User: The target is a Fido domain-containing protein from a marine sediment metagenome, and the binder is a 94-residue minibinder. Before any substitution, how does the starting design sit?
Target sequence: MDVNAFVRKEVSNQGFDLNTVVGQERVEWMNQAWGYAVLHADEKPTIHDVLELGWLVERELNSCGFRACNVEVGGRHCPHFSAVDSMMKALFRRMGDLAPLEFYYQFEVIHPFLDGNGRVGKVLLCWLLGTLDDPEMPSDLFGSGVP
Starting binder sequence: MDLEERVEERSREIAERIIERVAEEHGYDPEDIRSKVDEIFVFWFPGLNGPEFFIGFKSKDDELDDLLLDAAEEAIERGEFSEEDRELFARYYQ

Predicted structure:
């Protein structure tokens, strides 16, 4: 799939109206996150890279890094905000032992940001798969739950 | 005992096991570790290939955090947590 088409589809799936200034802004921000990933794609992503991606897709909500409050996704409680740093460390230590799709799924269960987790997660998935130049949308692994 | 109390009790038992192991293996006083650990959590959620068990620590010392995470990961890999643990935490976090 074309990268711009993938990004527009993801931003639309996240509930933004692409015919608005805000929607176009989110497309632009996610394209910049994609560009960041392409620039660093010779290496595996790090937690620093995730923090950069989070900010790139949501400049205001993610400006201080990982979330500092509790959230729910699809009616499920996400991990307590104070656990996020530790859980992200644990996930990244296992990156070499997990299939990319399993890593993506666990990233989304942790849900480390106030917003943009679906967008960041899909960048990370394509980075780990080596498909940043020809991405495919993952199947809906979360049922009624979102990312 | 209700579900929340059972989860809290079992989480404390798991945390103590990991702390004691790190203390013994790395020459810490267990009480020193306890005084530095701000928060402990035990989390169990569905994974693509079955339920996943996470044990996390937040402390005042990054090196200590890494040691605690290593010990927790080893305990999980050794199969130190039962089907009863899985069911308990799965009900609480679903």
């Amino acid at each position: 799939m074309d990268v711009n088409a993938f990004v527009r589809k993801e931003v639309s799936n996240q509930g933004f109206d692409l015919n608005t200034v805000v929607g176009q802004e989110r497309v632009e921000w996610m394209n910049q996150a994609w560009g960041y990933a392409v620039l660093h794609a010779d290496e595996k992503p790090t937690i620093h890279d995730v923090l950069e991606l989070g900010w790139l897709v949501e400049r205001e909500l993610n400006s201080c890094g990982f979330r500092a409050c509790n959230v729910e996704v699809g009616g499920r409680h996400c991990p307590h905000f104070s656990a996020v740093d530790s859980m992200m460390k644990a996930l990244f230590r296992r990156m070499g032992d997990l299939a990319p799709l399993e890593f993506y799924y666990q990233f989304e269960v942790i849900h480390p940001f106030l917003d943009g987790n679906g967008r960041v997660g899909k960048v990370l998935l394509c980075w780990l798969l080596g498909t940043l130049d020809d991405p495919e949308m993952p199947s809906d692994l979360f049922g009624s739950g979102v990312p | 005992m209700d579900l929340e109390e059972r989860v809290e009790e079992r989480s404390r038992e798991i945390a103590e096991r990991i702390i004691e192991r790190v203390a013994e293996e790395h020459g810490y006083d267990p009480e020193d570790i306890r005084s530095k650990v701000d928060e402990i959590f035990v989390f169990w959620f569905p994974g693509l290939n079955g339920p996943e068990f996470f044990i996390g620590f937040k402390s005042k010392d990054d090196e200590l955090d890494d040691l605690l995470l290593d010990a927790a990961e080893e305990a999980i890999e050794r199969g130190e947590f039962s089907e009863e643990d899985r069911e308990l935490f799965a009900r609480y976090y679903q």

Reply: The binder lays two strands and a helix against a mostly helical patch of the target. Everything discussed here, structures and binding effects alike, is computed, and nothing has been measured.

On the binder's first strand, E39 hydrogen-bonds to the target's S82. F41 rests on the target's A83 and S86, F43 on its P79 and M87, and F45 on its M87, Q106 and V109. P46 makes a backbone hydrogen bond to the target's Y105. In the following loop, L48 sits among the target's L101, E102, Y105 and L141, with a backbone hydrogen bond to E102.

On the second strand, F54 covers the target's M87, A90 and Q106, while F57 makes a backbone hydrogen bond to S86. E52 forms a salt bridge with the target's R94 but also lies near its E102, which carries the same charge. On the binder's third helix, L69 lies against the target's K89, and D70 and E73 form salt bridges with its R93. So the modelled interface has a greasy, aromatic middle and a charged rim.

User: Start with E39P, on the first strand. It removes an acidic side chain that hydrogen-bonds to the target's S82. What happens?

Reply: Predicted binding is essentially unchanged, so the starting design remains the baseline. P39 has no lasting contact with the target, and the hydrogen bond to S82 is gone. Nearby, the binder's F41 also loses its contact with the target's S86. Proline's side chain cannot hydrogen-bond, so the loss itself is no surprise. That it costs so little suggests this bond adds little to the predicted binding.

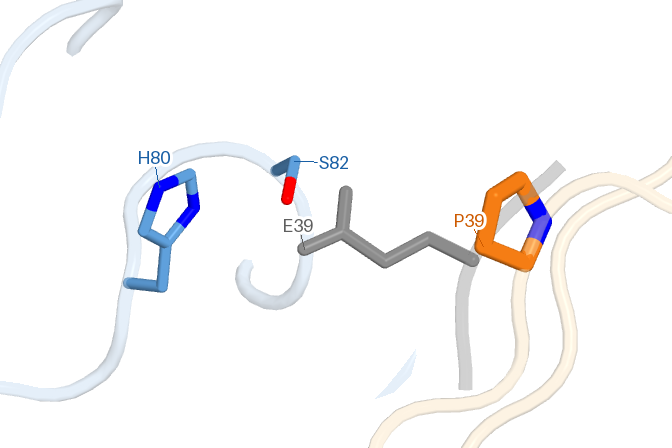
E39P on the binder, with the old side chain in gray, the new one in orange and the target's H80 and S82 in blue. The close-ups each come from a single predicted structure, whose polar contacts are dashed; the description keeps to bonds found in a majority of the models.

User: Next is S59I, in the loop after the second strand. Neither serine nor isoleucine there has a lasting contact with the target. Does it matter?

Reply: It does: this mutant is predicted to bind better, and I59 is carried into the baseline. The contacts don't really say why. The binder's F54 now reaches the target's S86, and D66 gains a salt bridge with K89. Against that, F57 loses its backbone hydrogen bond to S86, and E73 loses its salt bridge with R93. The gains and losses are mixed, and the new side chain itself touches nothing on the target.

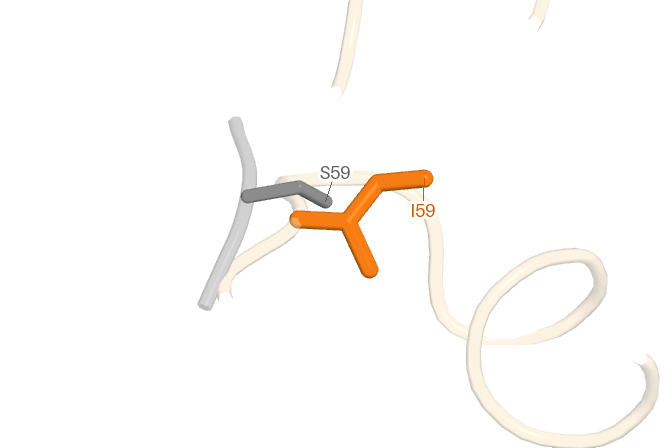
S59I on the binder, where no target residue is close enough to be drawn.

User: With I59 in place, consider E52D on the second strand. E52 now has a salt bridge with the target's R94 and a hydrogen bond to its Q106. Aspartate keeps the charge on a shorter side chain.

Reply: The mutant comes out level with the baseline in the prediction, so E52 stays. D52 holds neither the salt bridge to R94 nor the hydrogen bond to Q106, plausibly because its side chain is shorter. Losing both without a predicted penalty suggests that those two contacts, though sensible on paper, were contributing little.

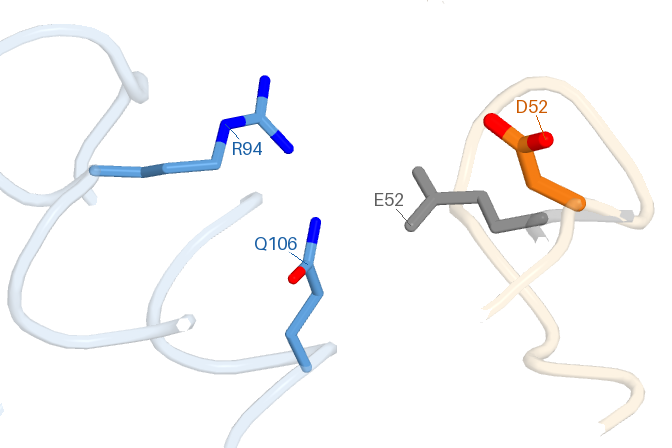
E52D on the binder, with the target's R94 and Q106.

User: What about D65T on the third helix? D65 forms a salt bridge with the target's K89, and threonine is polar but uncharged.

Reply: This one is predicted to diminish binding severely, and D65 is kept. The model no longer finds a dependable placement for the binder on the target, so there are no new contacts to read. The likely reason is charge: threonine cannot form a salt bridge with the target's K89.

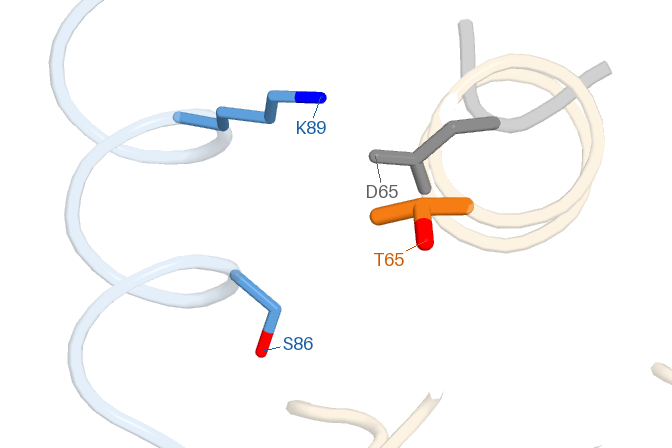
D65T on the binder, with the target's S86 and K89.

User: Now F41E, in the middle of the first strand. In the current baseline, F41 lies against the target's S82, A83 and S86. How does an acidic side chain do there?

Reply: It is predicted to bind worse, so F41 stays. E41 still touches the target's A83 and picks up H80, but it no longer covers S82 or S86. The surroundings partly compensate: the binder's F57 regains a backbone hydrogen bond to S86, K58 leans on S82, and D65 hydrogen-bonds to S86. However, F54 loses its contact with S86. The probable cost is the broad aromatic surface that phenylalanine provided and glutamate lacks.

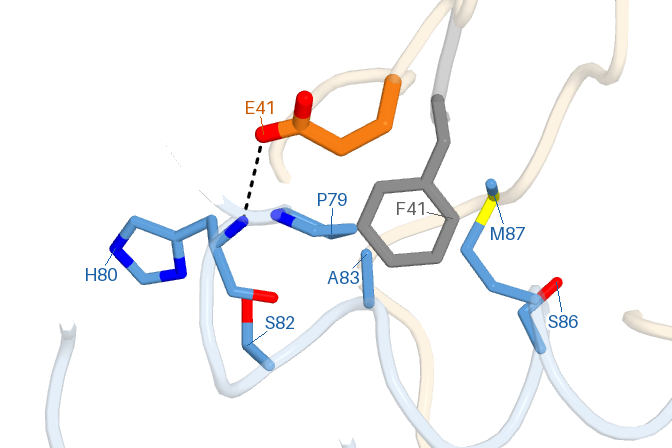
F41E on the binder, with the target's P79, H80, S82, A83, S86 and M87.

User: Back to position 39 with E39T. Proline was tried there on the starting design; threonine is small but can still hydrogen-bond. Does it hold on to the target's S82?

Reply: No, and predicted binding is reduced, so E39 stays. T39 has no lasting contact with the target, and the binder's E52 also loses its salt bridge with R94. Neither loss explains the result well. E39P gave up the same hydrogen bond to S82, and E52D gave up the same salt bridge, each without a predicted penalty. Why threonine in particular does worse is left open.

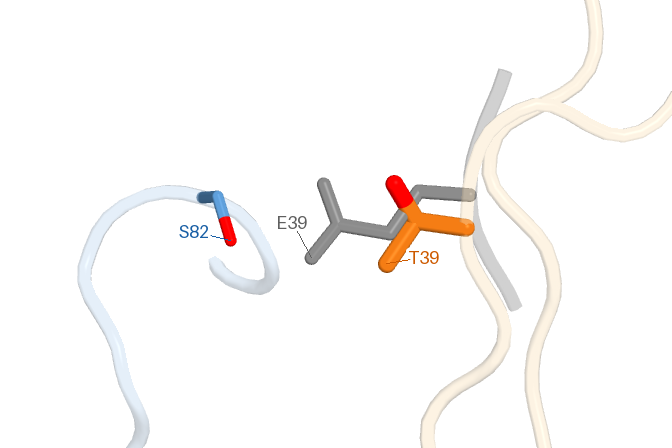
E39T on the binder, with the target's S82.

User: Then F57N, further along the second strand. F57 makes only slight contact with the target's S86, and asparagine is smaller and polar.

Reply: Despite that slight contact, the mutant falls far behind in the prediction, and F57 is retained. The binder loses any trustworthy position at the site. So small a contact with S86 cannot account for so large an effect. Replacing a big aromatic side chain with a polar one may disturb the binder itself, but the contacts can't confirm that.

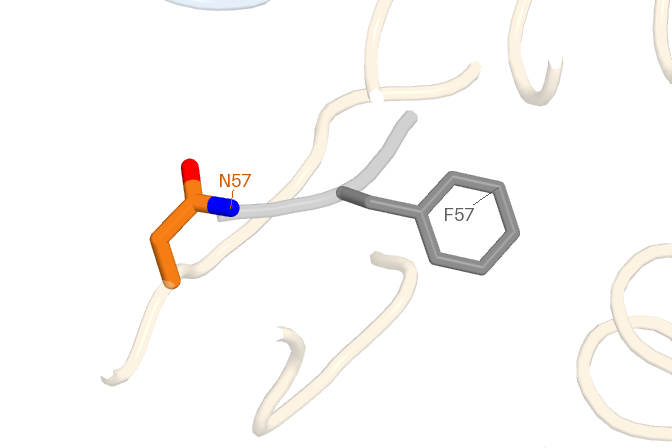
F57N on the binder, laid onto the earlier design's pose, with no target residue close enough to be drawn.

User: On the same strand, F54G takes away a whole side chain. F54 sits over the target's S86, M87 and A90. Can its neighbors cover for it?

Reply: Apparently not: binding is predicted to be far worse, and F54 remains in the baseline. With glycine there, the model offers no reliable arrangement of the two proteins. Glycine has no side chain to fill the space over S86, M87 and A90, which is probably what undoes the predicted interface.

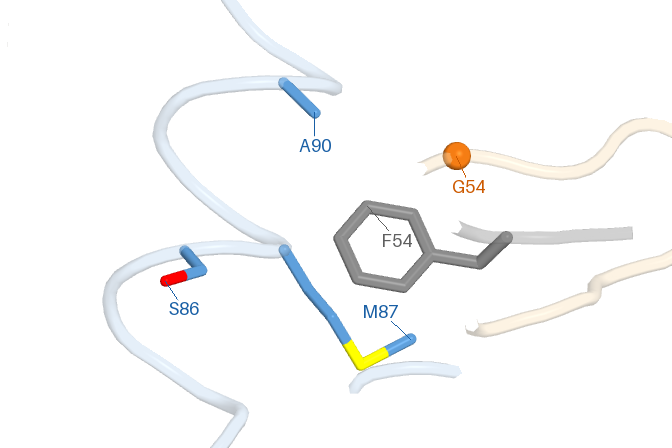
F54G on the binder, with the target's S86, M87 and A90.

User: D66L is on the third helix, beside D65. D66 forms salt bridges with the target's K89 and R93, while leucine is greasy and about as large. How does that trade turn out?

Reply: Badly, in the prediction: binding is strongly reduced, and D66 stays. The binder again has no settled position on the target. Leucine carries no charge to pair with the target's two basic residues, which likely explains the drop. It also matches what D65T showed one position earlier, where an acid facing K89 was lost.

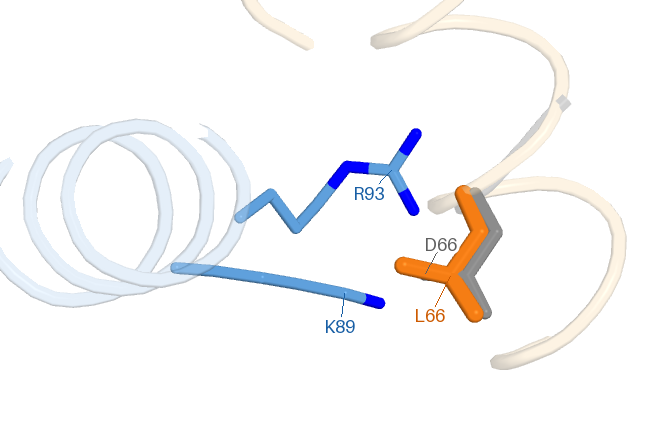
D66L on the binder, laid onto the earlier design's pose, with the target's K89 and R93.

User: E52 comes up again, this time as E52R. That reverses the charge right where the binder has a salt bridge with the target's R94 and a hydrogen bond to its Q106. Surely two arginines side by side matter?

Reply: The mutant is predicted to bind far better, and R52 joins I59 in the baseline. This runs against the contacts, since the salt bridge and hydrogen bond vanish, R52 ends up near the like-charged R94, and the binder's L69 loses its contact with R93. One possible reason is the target's E102, which lay close to E52 in the starting design. Removing a negative charge there could relieve repulsion, and E52D, which kept that charge, brought no predicted gain. No new contact with E102 appears, so this remains a tentative reading.

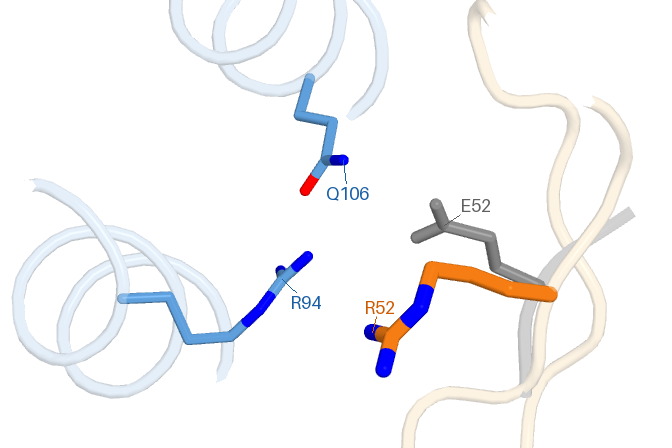
E52R on the binder, with the target's R94 and Q106.

User: On this new baseline, take F41I. F41 still covers the target's S82, A83 and S86, and isoleucine stays hydrophobic but gives up the ring.

Reply: Predicted binding drops sharply, so F41 stays. I41 keeps only the target's A83. Around it, the binder's F43 gains P79 but loses A83, F54 loses S86, and P46 gains a backbone hydrogen bond to Y105. Being hydrophobic is evidently not enough here. Isoleucine is smaller and has no aromatic ring, so it probably can't cover S82 and S86 as phenylalanine does.

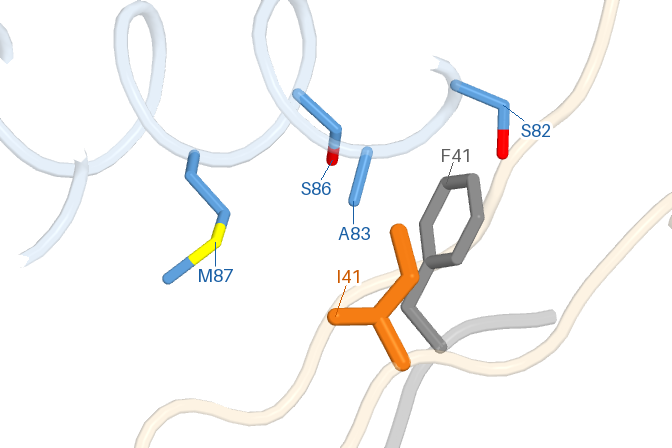
F41I on the binder, with the target's S82, A83, S86 and M87.

User: What does G47T do? G47 is in the loop between the two strands, only grazing the target's E102 and Y105.

Reply: This substitution is predicted to boost binding, and T47 enters the baseline beside I59 and R52. T47 rests against the target's Q106, and the binder's F45 additionally reaches I110. A plausible reason is simply that threonine has a side chain to place against the target, where glycine has none.

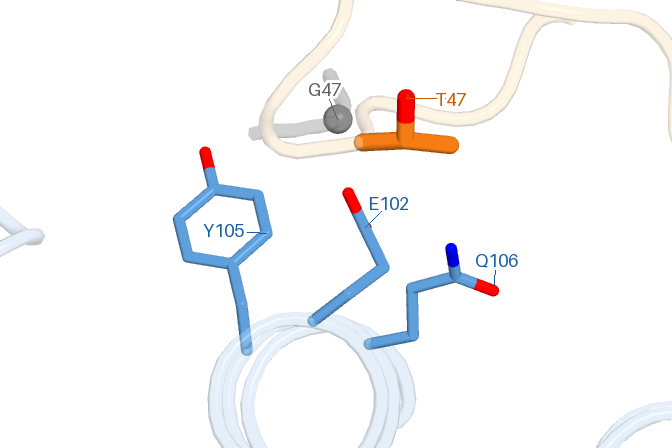
G47T on the binder, with the target's E102, Y105 and Q106.

User: R17E is a full charge reversal, but on the binder's first helix, where R17 has no lasting contact with the target. Is there any effect?

Reply: Hardly any: predicted binding is unchanged, and R17 stays. E17 has no lasting contact with the target either, and no other contact shifts. A position this far from the interface can apparently take even a reversed charge without altering the prediction.

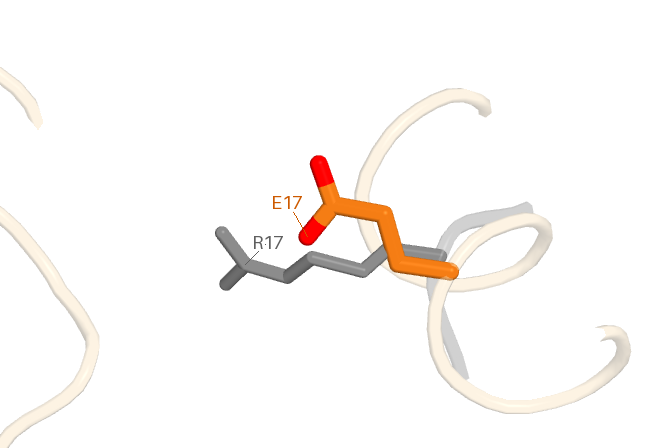
R17E on the binder, where no target residue is close enough to be drawn.

User: I55V is gentler, trimming a hydrophobic side chain on the second strand. I55 lies between the target-facing F54 and the rest of the strand, without touching the target itself.

Reply: The mutant is predicted to bind about as well as the baseline, which keeps I55. V55 doesn't touch the target either. The one change is that the binder's F45 loses its contact with the target's I110, evidently without a noticeable predicted cost. Isoleucine and valine are so alike in character that a small effect is reasonable.

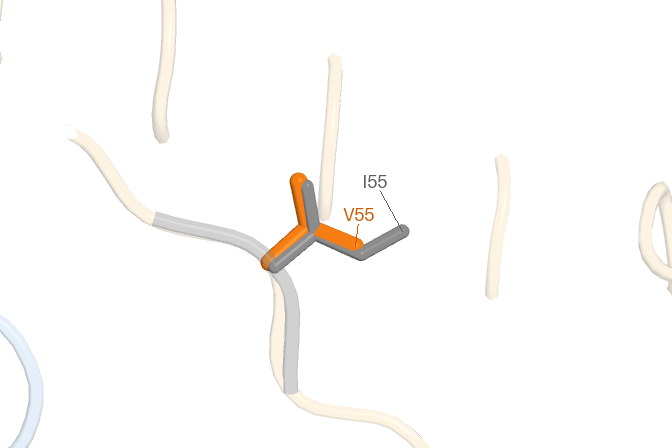
I55V on the binder, where no target residue is close enough to be drawn.

User: Then R52W. R52 sits near the target's R94 with the same charge. Tryptophan would remove that clash of charges and offer a large aromatic surface.

Reply: Even so, it comes out behind in the prediction, and R52 is kept. W52 does lie against the target's R94. The binder's N49 gains a backbone hydrogen bond to E102, and L69 regains R93. But F45 loses Q106 and I110, and P46 loses V109. Tryptophan's bulk may disturb these neighbors, so the added contact with R94 doesn't pay for itself in the prediction.

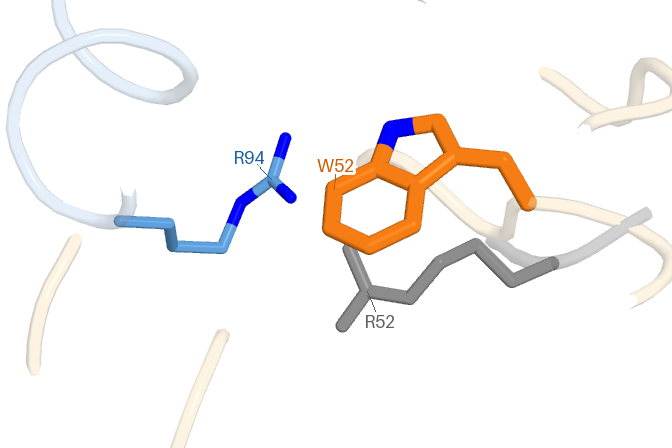
R52W on the binder, with the target's R94.

User: R12Q is another change on the first helix, swapping a positive charge for a neutral polar side chain. R12 has no lasting contact with the target.

Reply: Predicted binding holds steady, and R12 remains. Q12 makes no lasting contact with the target, and the rest of the interface keeps its contacts. As with R17E, a change of charge on this helix seems too remote from the target to count.

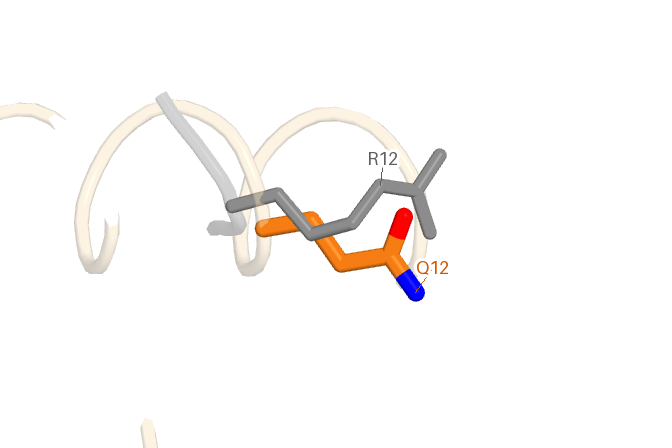
R12Q on the binder, where no target residue is close enough to be drawn.

User: F54W keeps an aromatic ring over the target's S86, M87 and A90, but a bigger one. Does more surface help?

Reply: No, the mutant is predicted to bind worse, and F54 stays. W54 keeps M87 and reaches the target's L91, Q106 and I110, but gives up S86 and A90. Meanwhile the binder's F45 loses Q106 and I110, although L69 gains R93. The larger side chain seems to take over ground that F45 was already covering, so the extra reach adds little.

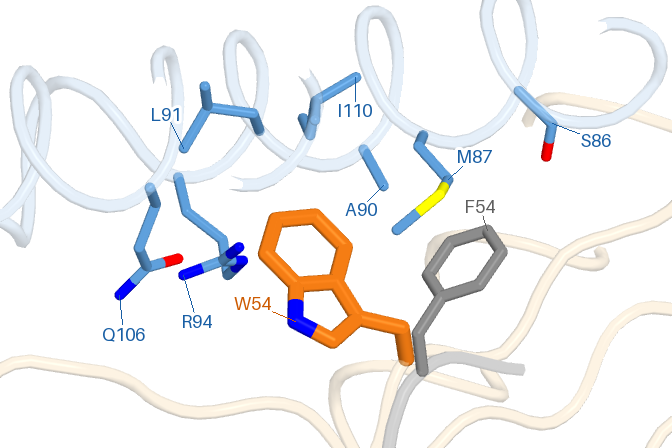
F54W on the binder, with the target's S86, M87, A90, L91, R94, Q106 and I110.

User: F41I returns, now on the baseline that includes T47. F41 has the same three target neighbors as before: S82, A83 and S86. Does the new loop residue change the picture?

Reply: It doesn't: predicted binding is again far worse, and F41 stays. I41 once more touches only the target's A83. The binder's F43 gains P79, but E39 loses its hydrogen bond to S82. The same explanation fits as before, that isoleucine lacks the size and aromatic ring to cover this patch.

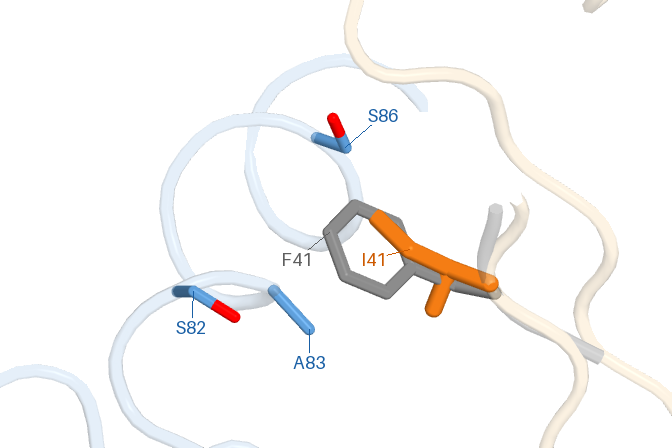
F41I on the binder, with the target's S82, A83 and S86.

User: So which design is best overall, and what does this target want from a binder?

Reply: The best is the starting design with S59I + E52R + G47T, predicted to bind far better than the original.
Final binder sequence: MDLEERVEERSREIAERIIERVAEEHGYDPEDIRSKVDEIFVFWFPTLNGPRFFIGFKIKDDELDDLLLDAAEEAIERGEFSEEDRELFARYYQ

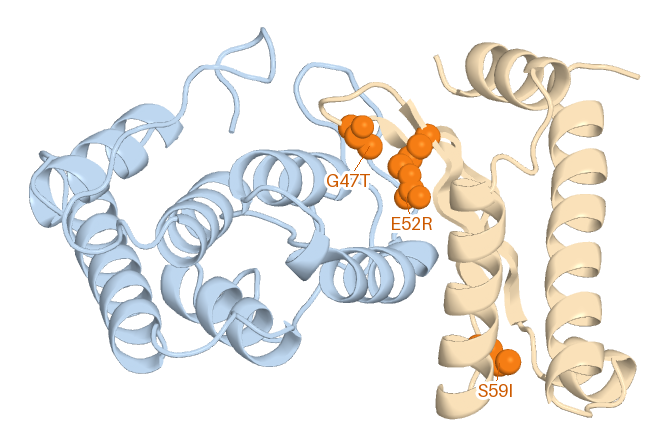
The whole final complex, with the target in pale blue, the binder in pale orange and the side chains that differ from the start as orange spheres.

The predictions favor an aromatic center. F41 should stay phenylalanine over the target's S82, A83 and S86, since both glutamate and isoleucine are predicted to weaken binding. F54 also suits its place over S86, M87 and A90: glycine is far too little, and tryptophan is too much. F57 should be left alone as well, though its slight contact doesn't explain why asparagine fares so badly. F43, F45 and L48 also cover greasy parts of the target, but no substitution tests them directly.

Beside that center, the target's K89 and R93 call for acidic side chains. D65 and D66 supply them, and the uncharged replacements tried there are predicted to be very costly. D70 pairs with R93 too, but is untested.

Position 52 is a caution against counting salt bridges. Arginine is predicted to do far better than glutamate despite sitting near the target's R94, while aspartate gains nothing over glutamate and tryptophan falls behind arginine. At 47, a small side chain that meets Q106 is favored over none. Isoleucine at 59 is favored for reasons the contacts don't reveal, and position 39 tolerates proline but not threonine, which is equally unexplained.

Away from the interface, the changes tried at R12, R17 and I55 make no real difference to the prediction. What to avoid, then, is shrinking or overfilling the aromatic center, and removing the acids that face K89 and R93.